The target is a bacterial heme-binding protein, and the starting design is an antibody Fv, a heavy and a light variable domain. Binding, structures and contacts on this page all come from computation; nothing here is a laboratory measurement.

Target sequence: MTTKPALKLTHAGALKALASAVAKAESLNVPQNITIVDDGGNLLAFVRMDGAKLLSRETSMSKAITAASHRQPTSRLDPNYEIKLAIAGGGRLTNLEGGLPIFIDGHCVGAVGVGSGTGAQDVEVARAALSGVGAEDQKP

Starting design, heavy and light chains: VH: EVQLVESGGGLVQPKGSLKLSCAASGFTFSNYGMNWVRQAPGKGLEWVARIKNKDNDYVTYYADSVKDRFTISRDDSQSMLYLQMNNLKTEDTAMYYCVRQGASYWGQGTSVTVSS VL: DIQMTQSPASLSASVGETVTITCRASGNIDNRLAWFQQKQGKSPQLLVYNANYLDDGVPSRFSGSGSGTQYSLKINSLQPEDFGSYYCQHYRNFPYTFGGGTKLEIK

Modelled complex:
């Protein structure tokens, strides 16, 4: 068998996740950069909230791509490997907190990456993105 | 505060039917998939069924042991989850739990006894 | 379907001891594994998800480990409130099957 069926995150789902993340960032009064990618790390949706830090445009994307690639939160990769990962990925990968994979029905359909807050705030906003589409991605 | 409250359990004869309900509150119900999990007396846990949210077309999944006999459904406007159980067998005797996707929130359970 | 084989079925230990419970999956589950605790007469509670992440509010004496088909739950410095049953569950694909359970009795 050379092909198989796949479950894909739609742009409507990505926009819904993004809206929920924005609402959470607003409730925390912490402007964020928020990136939603598909399971291949391709951009589906992005927002830079007014007042969000410039650098976290890049890190939010790196967090999303890393979470999609490893199907794990970005802060949970082996710390002895994280510098090698960043170098090998040409700066497009990171172990910084704030990236979460999106699982629906046991399939990783994408990921969210959030930056500009503390690591804990970034994760809280990323979890809100998942809640927005009913995906508690690491949990049953 | 997230709450899940099951109801509708009771005593029923084999080949009978029963409909379980779960009232949800404290979260946006329409954003989450929902599950039923059961536990026979003195036994382990068994996943029974799952229904996805509206954005995922309410797709349903069933354990082989209940397929074609049980139907999971939901009413998002009332924040209710249901389990229609038909052609009941003594093996279906269990505590039935309502579980939100993510499994961090479980109801208290409702008891179903299938006995002659 | 992926089956979970959990061991031991029962376990007795004293307060302060360290215990380990294991689960083996019949196929690779990509760390899509959860651990649940069920105290007698209560609903199950999630302890660990994604093999080694603690759910909110779970004491740090609990830890999960493993990959592929082999997974473990470790409880350090066992406390009286840890008495009960423990279940693993894979959630890689449907059906989501549970292990047979481990009854932990505190001496």
């Amino acid at each position: 068998m050379t092909t198989k069926p796949a479950l894909k995150l739609t742009h409507a789902g990505a926009l819904k996740a993004l809206a929920s993340a924005v609402a959470k960032a607003e409730s925390l009064n912490v402007p964020q950069n928020i990136t939603i990618v598909d399971d291949g790390g391709n951009l589906l949706a992005f927002v830079r909230m007014d007042g969000a830090k410039l650098l976290s445009r890049e890190t939010s994307m790196s967090k999303a791509i890393t979470a999609a690639s490893h199907r794990q939160p970005t802060s949970r990769l082996d710390p002895n490997y994280e510098i090698k990962l960043a170098i090998a990925g040409g700066g497009r990968l990171t172990n910084l907190e704030g990236g979460l994979p999106i699982f629906i029905d046991g399939h990783c359909v994408g990921a969210v990456g959030v930056g500009s807050g503390t690591g804990a705030q970034d994760v809280e906003v990323a979890r809100a993105a998942l809640s927005g589409v009913g995906a508690e991605d690491q949990k049953p | 505060e997230v709450q899940l409250v099951e109801s509708g359990g009771g005593l029923v004869q084999p080949k009978g039917s029963l409909k379980l309900s779960c009232a949800a509150s404290g979260f946006t119900f329409s954003n989450y998939g929902m599950n039923w999990v059961r536990q026979a007396p003195g036994k382990g846990l068994e996943w029974v069924a799952r229904i996805k949210n509206k954005d995922n077309d309410y797709v349903t999944y069933y354990a082989d042991s209940v397929k074609d006999r049980f139907t999971i459904s939901r009413d998002d406007s009332q924040s209710m989850l249901y389990l229609q159980m038909n052609n009941l067998k003594t093996e279906d005797t269990a505590m039935y739990y309502c579980v939100r996707q993510g499994a961090s929130y479980w109801g208290q359970g409702t008891s179903v006894t299938v006995s002659s | 379907d992926i089956q979970m084989t959990q061991s031991p079925a029962s376990l007795s230990a004293s307060v302060g001891e360290t215990v380990t419970i294991t689960c083996r999956a019949s196929g690779n589950i990509d760390n899509r594994l959860a651990w649940f605790q069920q105290k007698q007469g209560k609903s199950p509670q999630l302890l660990v998800y994604n093999a080694n992440y603690l759910d909110d509010g779970v004491p740090s004496r609990f830890s999960g480990s493993g990959s592929g088909t082999q997974y473990s739950l470790k409880i350090n410095s066992l406390q009286p409130e840890d008495f009960g049953s423990y279940y693993c569950q894979h959630y890689r694909n449907f059906p989501y099957t549970f292990g047979g359970g481990t009854k932990l009795e505190i001496k």

Residues are numbered sequentially along each chain. In the starting model, the heavy chain sits over the target's Ser131-Gly134 stretch, with heavy Asn31 and Tyr32 hydrogen-bonding there. Two salt bridges flank this area: heavy Asp55 with the target's Lys16, and heavy Lys52 with its Asp105. The light chain covers the target's C-terminal tail, where light Tyr49 and Tyr91 pack on Gln138 and Lys139. Each design below is compared with the parent sequence, meaning the best design so far.

The first design combines light p.Tyr49Leu and light p.Asp55Gly. In the parent sequence, framework Tyr49 packs on the target's Gln138 and Lys139, while Asp55 in CDR-L2 forms a salt bridge with Lys139. The pair is computed to be unfavorable, and the parent sequence stays. The model places neither new residue reliably, so new contacts can't be read. Glycine has no charge to offer Lys139, which is a likely part of the loss, but the two replacements are not separated.

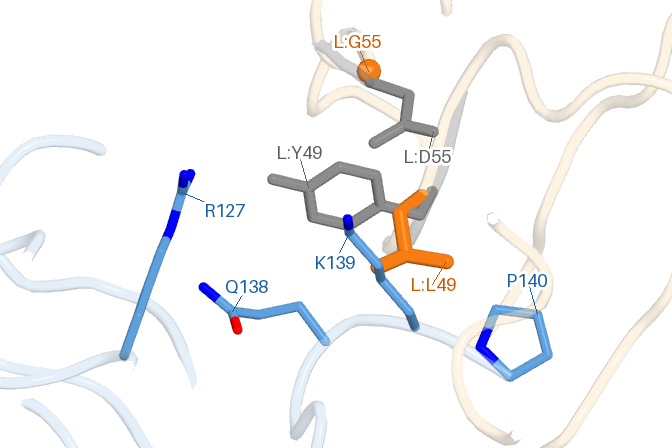
Light p.Tyr49Leu and p.Asp55Gly near the target's Arg127, Gln138, Lys139 and Pro140, laid onto the earlier pose; old side chains are gray, new ones orange and target residues blue. The close-ups each come from a single predicted structure, whose polar contacts are dashed; the text counts only contacts that most of the models share.

Next come light p.Tyr49Gly and light p.Tyr91Ser. Tyr91, in CDR-L3, packs on the target's Gln138, Lys139 and Pro140 and hydrogen-bonds to the backbone of Gln138; Tyr49 lies beside it on Gln138 and Lys139. Together the replacements are computed to be unfavorable, so neither is kept. Again no dependable placement emerges. Removing two aromatic rings from the same patch probably costs packing, though the share of each is unknown.

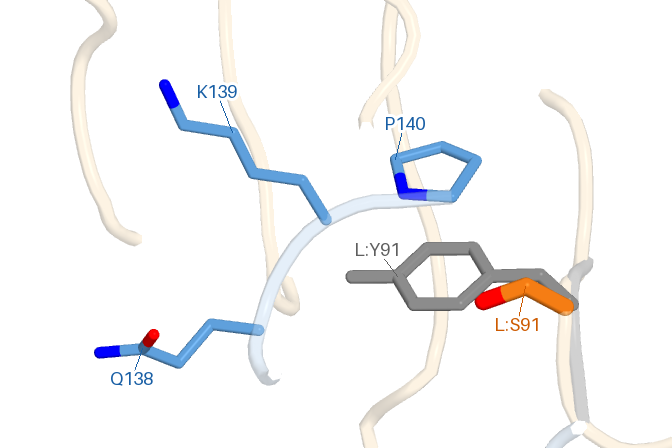
Light p.Tyr91Ser beside the target's Gln138, Lys139 and Pro140, with the variant laid onto the earlier pose.

Three replacements are made at once in the following design: heavy p.Asn53Val, light p.Asp55Tyr and light p.Tyr91Ile. Heavy Asn53 has only marginal contact with the target's Val133 and Gly134, light Asp55 pairs with Lys139, and light Tyr91 holds the tail as described above. Strongly unfavorable is the computed result, and the parent sequence is unchanged. None of the three new side chains has a trustworthy position. Losing the negative charge opposite Lys139 may contribute, but the blame can't be divided.

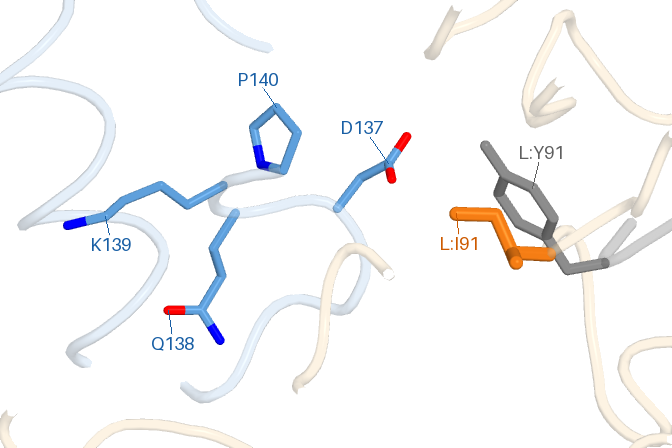
Light p.Tyr91Ile near the target's Asp137, Gln138, Lys139 and Pro140.

A single replacement follows, light p.Arg32Met in CDR-L1. Arg32 packs on the target's Phe103. This design is computed to be roughly neutral, and the parent sequence is retained. Met32 still packs on Phe103, which likely explains the small effect: a long, flexible side chain can cover an aromatic ring with or without a charge.

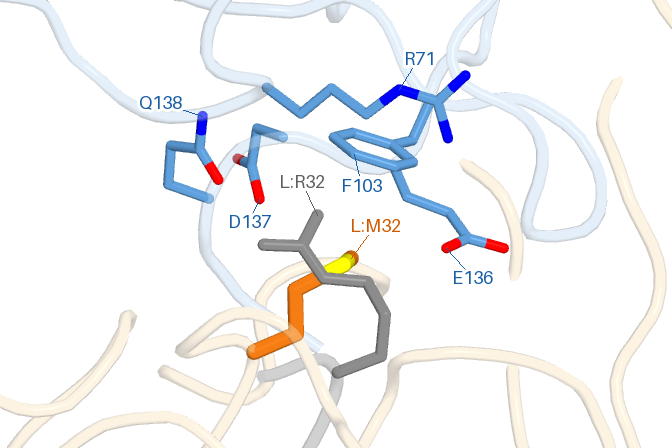
Light p.Arg32Met, with the target's Arg71, Phe103, Glu136, Asp137 and Gln138 drawn.

Heavy p.Ala103Ile enlarges a small residue in CDR-H3 that packs on the target's Pro140. It is computed to be strongly favorable and becomes part of the parent sequence. Curiously, Ile103 itself makes no steady contact with the target. Instead the pose shifts: heavy Tyr105 gains a hydrogen bond to Asp137, light Tyr91 now packs on Glu136 and light Tyr96 on Asp105, while heavy Arg50, heavy Ser104 and light Ala34 lose their contacts with the tail. The gain accompanies this rearrangement, and the contacts don't show why isoleucine brings it about.

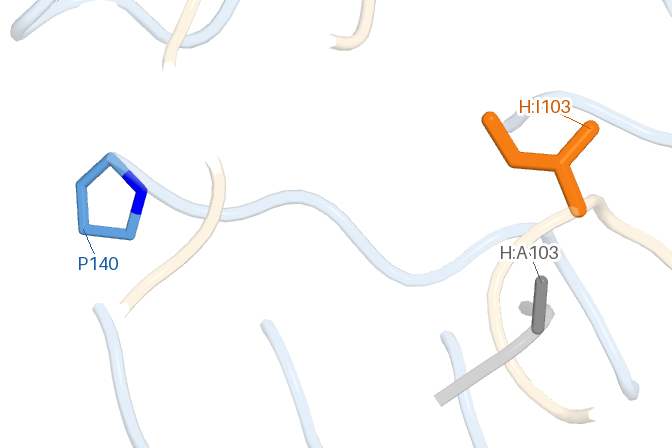
Heavy p.Ala103Ile near the target's Pro140.

In the shifted pose, heavy Asn31 hydrogen-bonds to the backbone of the target's Ser131 and Gly132 and packs on Gly132, and light Asp55 keeps its salt bridge with Lys139. The next design carries heavy p.Asn31Tyr and light p.Asp55Gln. It is computed to be unfavorable, and neither replacement goes forward. The binder adopts a different pose, with Tyr31 packing on the target's Gly106 and His107 and Gln55 hydrogen-bonding to Lys139. Glutamine is polar but uncharged, so a salt bridge gives way to a probably weaker bond; how much Tyr31 matters stays open.

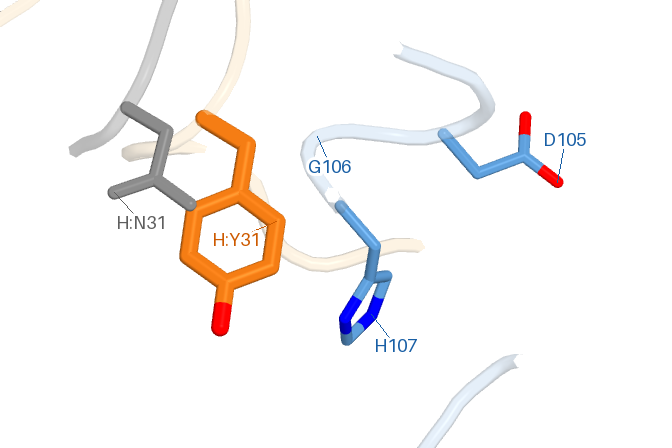
Heavy p.Asn31Tyr near the target's Asp105, Gly106 and His107, with the old binder laid onto the new pose.

Heavy p.Asp55Gln and light p.Arg32Val are tested together. Heavy Asp55, in CDR-H2, forms the salt bridge with the target's Lys16; light Arg32 now packs on Phe103 and also pairs with Glu136. The combination is computed to be strongly unfavorable, leaving the parent sequence as it is. Neither new residue is placed with any certainty. Both replacements remove a charge that faces an opposite charge on the target, a plausible cause of the loss.

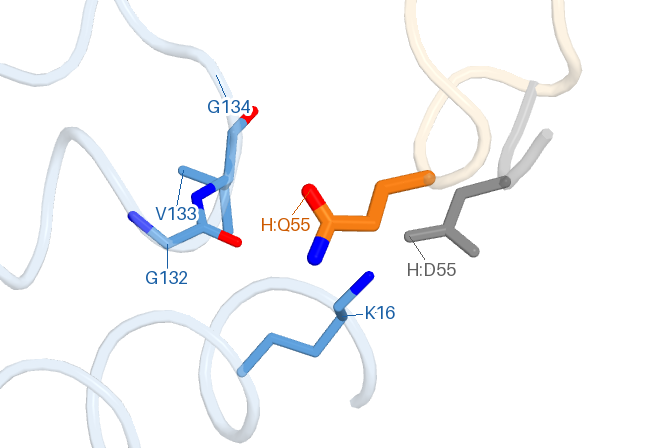
Heavy p.Asp55Gln near the target's Lys16, Gly132, Val133 and Gly134, with the variant laid onto the earlier pose.

Heavy Tyr32, in CDR-H1, hydrogen-bonds to the target's Ser131 and packs on Gly134. Heavy p.Tyr32His is computed to be unfavorable, and tyrosine stays. Yet His32 keeps both contacts and adds a hydrogen bond to the backbone of Ser131, so the listed contacts don't account for the drop.

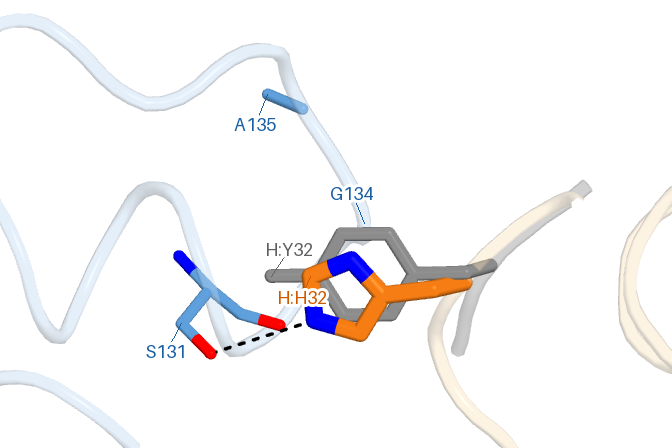
Heavy p.Tyr32His near the target's Ser131, Gly134 and Ala135.

Heavy p.Gly102Leu and light p.Tyr49Arg form the next design. Gly102, in CDR-H3, has no steady contact, whereas Tyr49 now hydrogen-bonds to the target's Arg76 and packs on Lys139. The pair is computed to be favorable, and both replacements enter the parent sequence. Arg49 hydrogen-bonds to the backbone of Asp137, and the backbones of Leu102 and Ile103 both bond to Glu136. Heavy Gln101 also reaches the backbone of Asp105 and packs on Glu136. In exchange, the salt bridges of light Arg32 with Glu136 and light Asp55 with Lys139 disappear. A positive charge plausibly suits the acidic stretch at Glu136 and Asp137 better than a tyrosine does, although leucine's share can't be separated.

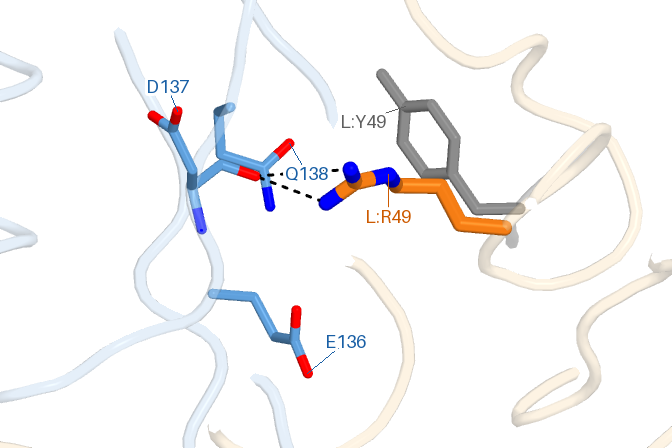
Light p.Tyr49Arg near the target's Glu136, Asp137 and Gln138, with the old binder laid onto the new pose.

Heavy Ser104 now bonds to the target's Glu136 through both its backbone and its side chain. Heavy p.Ser104Ile is computed to be strongly unfavorable and is dropped. Ile104 makes only slight contact with Asp137, and the bonds of Gln101 to Asp105 and Leu102 to Glu136 go as well. Isoleucine's side chain can't hydrogen-bond, which probably weakens the hold on Glu136.

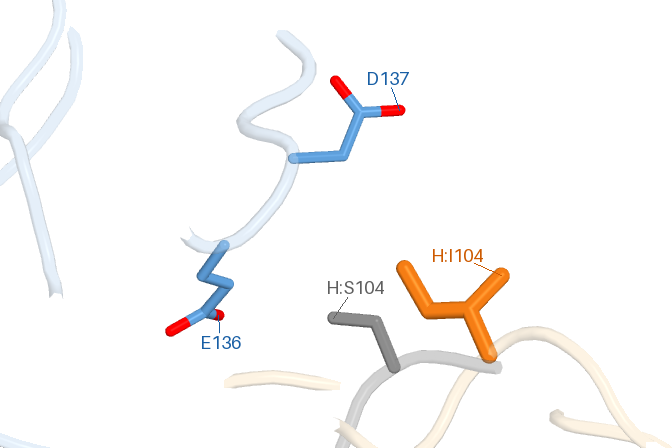
Heavy p.Ser104Ile near the target's Glu136 and Asp137.

Heavy p.Tyr32Asp is paired with heavy p.Tyr105Val. Tyr32 contacts the target's Ser131 and Gly134 as before, and Tyr105 hydrogen-bonds to Asp137 and packs on it. For this design the computation is strongly unfavorable; the parent sequence keeps both tyrosines. Asp32 is left with faint contact, Val105 with no steady one, and Gln101 trades its contacts with Asp105, Gly134 and Glu136 for the backbone of Ala135. Losing two aromatic, hydrogen-bonding side chains together is a likely cause.

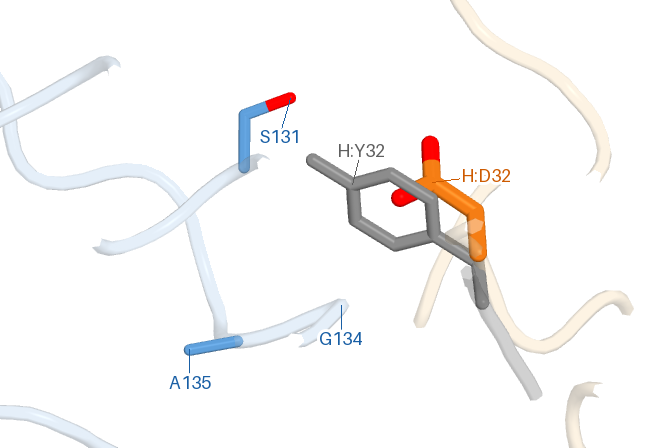
Heavy p.Tyr32Asp near the target's Ser131, Gly134 and Ala135.

The next design joins heavy p.Tyr105Leu, light p.Arg32Asn and light p.Tyr91Ser. Tyr105 holds Asp137, Arg32 hydrogen-bonds to and packs on the target's His107, and Tyr91 packs on Gly106. Taken together they are computed to be favorable, and all three join the parent sequence. Leu105 has no steady contact, but the side chains of Asn32 and Ser91 both hydrogen-bond to the backbone of Gly106, and Ser91's backbone bonds to His107. Light Tyr53 also gains contact with Gln138. Small polar side chains probably suit this exposed backbone, though the three effects remain entangled.

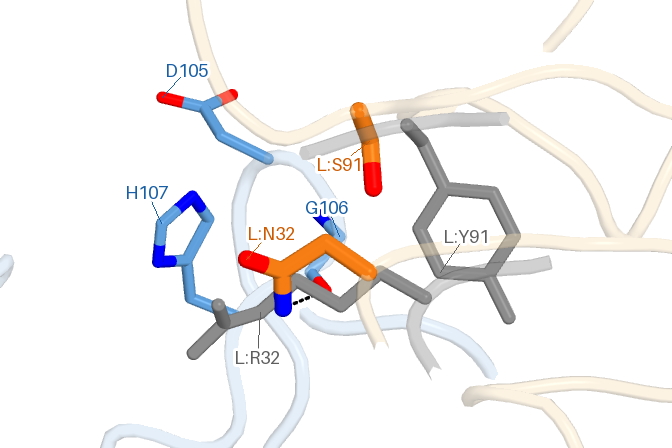
Light p.Arg32Asn and p.Tyr91Ser near the target's Asp105, Gly106 and His107.

Position 104 of the heavy chain returns with p.Ser104Asp, again starting from a serine bonded to Glu136 by backbone and side chain. The replacement is computed to be strongly unfavorable, and serine remains. Asp104 packs on Glu136 without hydrogen-bonding to it, and the neighboring bonds of Gln101, Leu102 and Ile103 are lost. Two negative charges side by side likely repel.

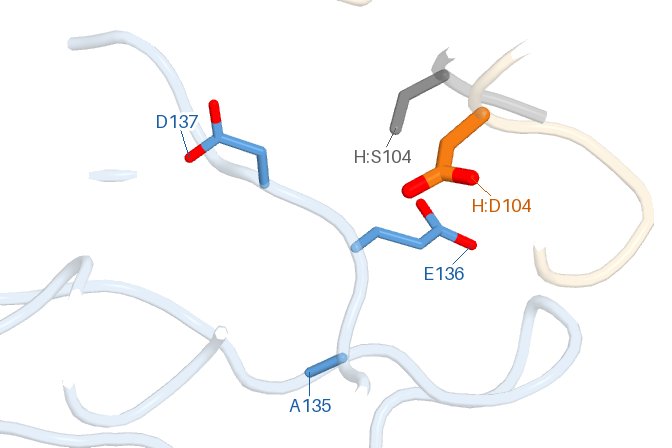
Heavy p.Ser104Asp near the target's Ala135, Glu136 and Asp137.

Heavy p.Asp55Tyr is made on its own, at the residue that pairs with the target's Lys16. It is computed to be strongly unfavorable, and aspartate is kept. Tyr55 has no reliable position in the model. Tyrosine brings size and an aromatic ring but no negative charge for the lysine, which probably matters here.

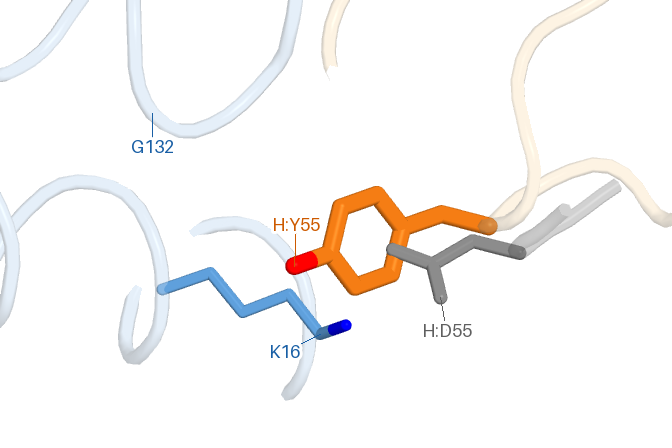
Heavy p.Asp55Tyr near the target's Lys16 and Gly132, with the variant laid onto the earlier pose.

The best design overall is therefore the one carrying heavy p.Ala103Ile, p.Gly102Leu and p.Tyr105Leu with light p.Tyr49Arg, p.Arg32Asn and p.Tyr91Ser. Against the starting design it is computed to be strongly favorable.

Final design, heavy and light chains: VH: EVQLVESGGGLVQPKGSLKLSCAASGFTFSNYGMNWVRQAPGKGLEWVARIKNKDNDYVTYYADSVKDRFTISRDDSQSMLYLQMNNLKTEDTAMYYCVRQLISLWGQGTSVTVSS VL: DIQMTQSPASLSASVGETVTITCRASGNIDNNLAWFQQKQGKSPQLLVRNANYLDDGVPSRFSGSGSGTQYSLKINSLQPEDFGSYYCQHSRNFPYTFGGGTKLEIK

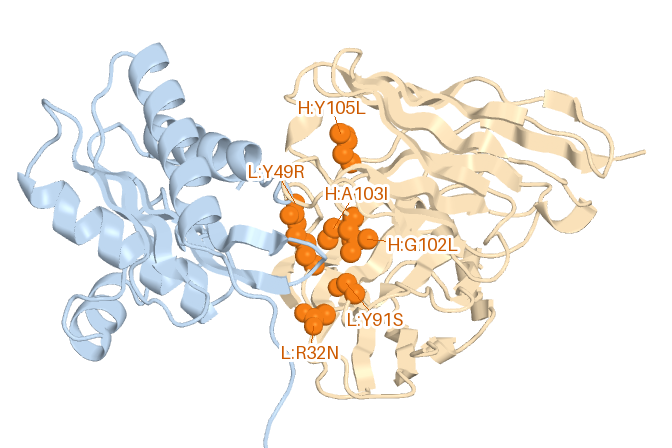
The whole final complex, with the target in pale blue, the binder in pale orange and the side chains that differ from the start as orange spheres.

For this target, the predictions favor a binder that matches charge and keeps CDR-H3 close to Asp105 and Glu136. Heavy 55 needs a negative charge for Lys16: tyrosine alone fails in the computation, and glutamine fares badly in a pair. Heavy 104 needs a small, uncharged, hydrogen-bonding residue; serine is favored over both isoleucine and aspartate. Heavy 32 favors tyrosine, since histidine is unfavorable alone and aspartate is unfavorable in a pair. Isoleucine at heavy 103 is the one gain that a single replacement isolates, although its mechanism is unclear.

Other lessons are less certain. Arginine at light 49 looks suited to the acidic tail near Asp137, but it arrives together with leucine at heavy 102. Asparagine at light 32 and serine at light 91 fit the backbone around Gly106 in the final pose, whereas serine at 91 belongs to an unfavorable pair in the starting pose, so the value of a side chain depends on how the binder sits. Light Asp55 does worse in every combination that replaces it, yet its salt bridge with Lys139 disappears in a better design, so that contact seems dispensable. The same holds for the bond from heavy Tyr105 to Asp137. What the predictions most clearly advise against is removing the negative charge facing Lys16, or placing a greasy or negatively charged side chain at heavy 104 against Glu136.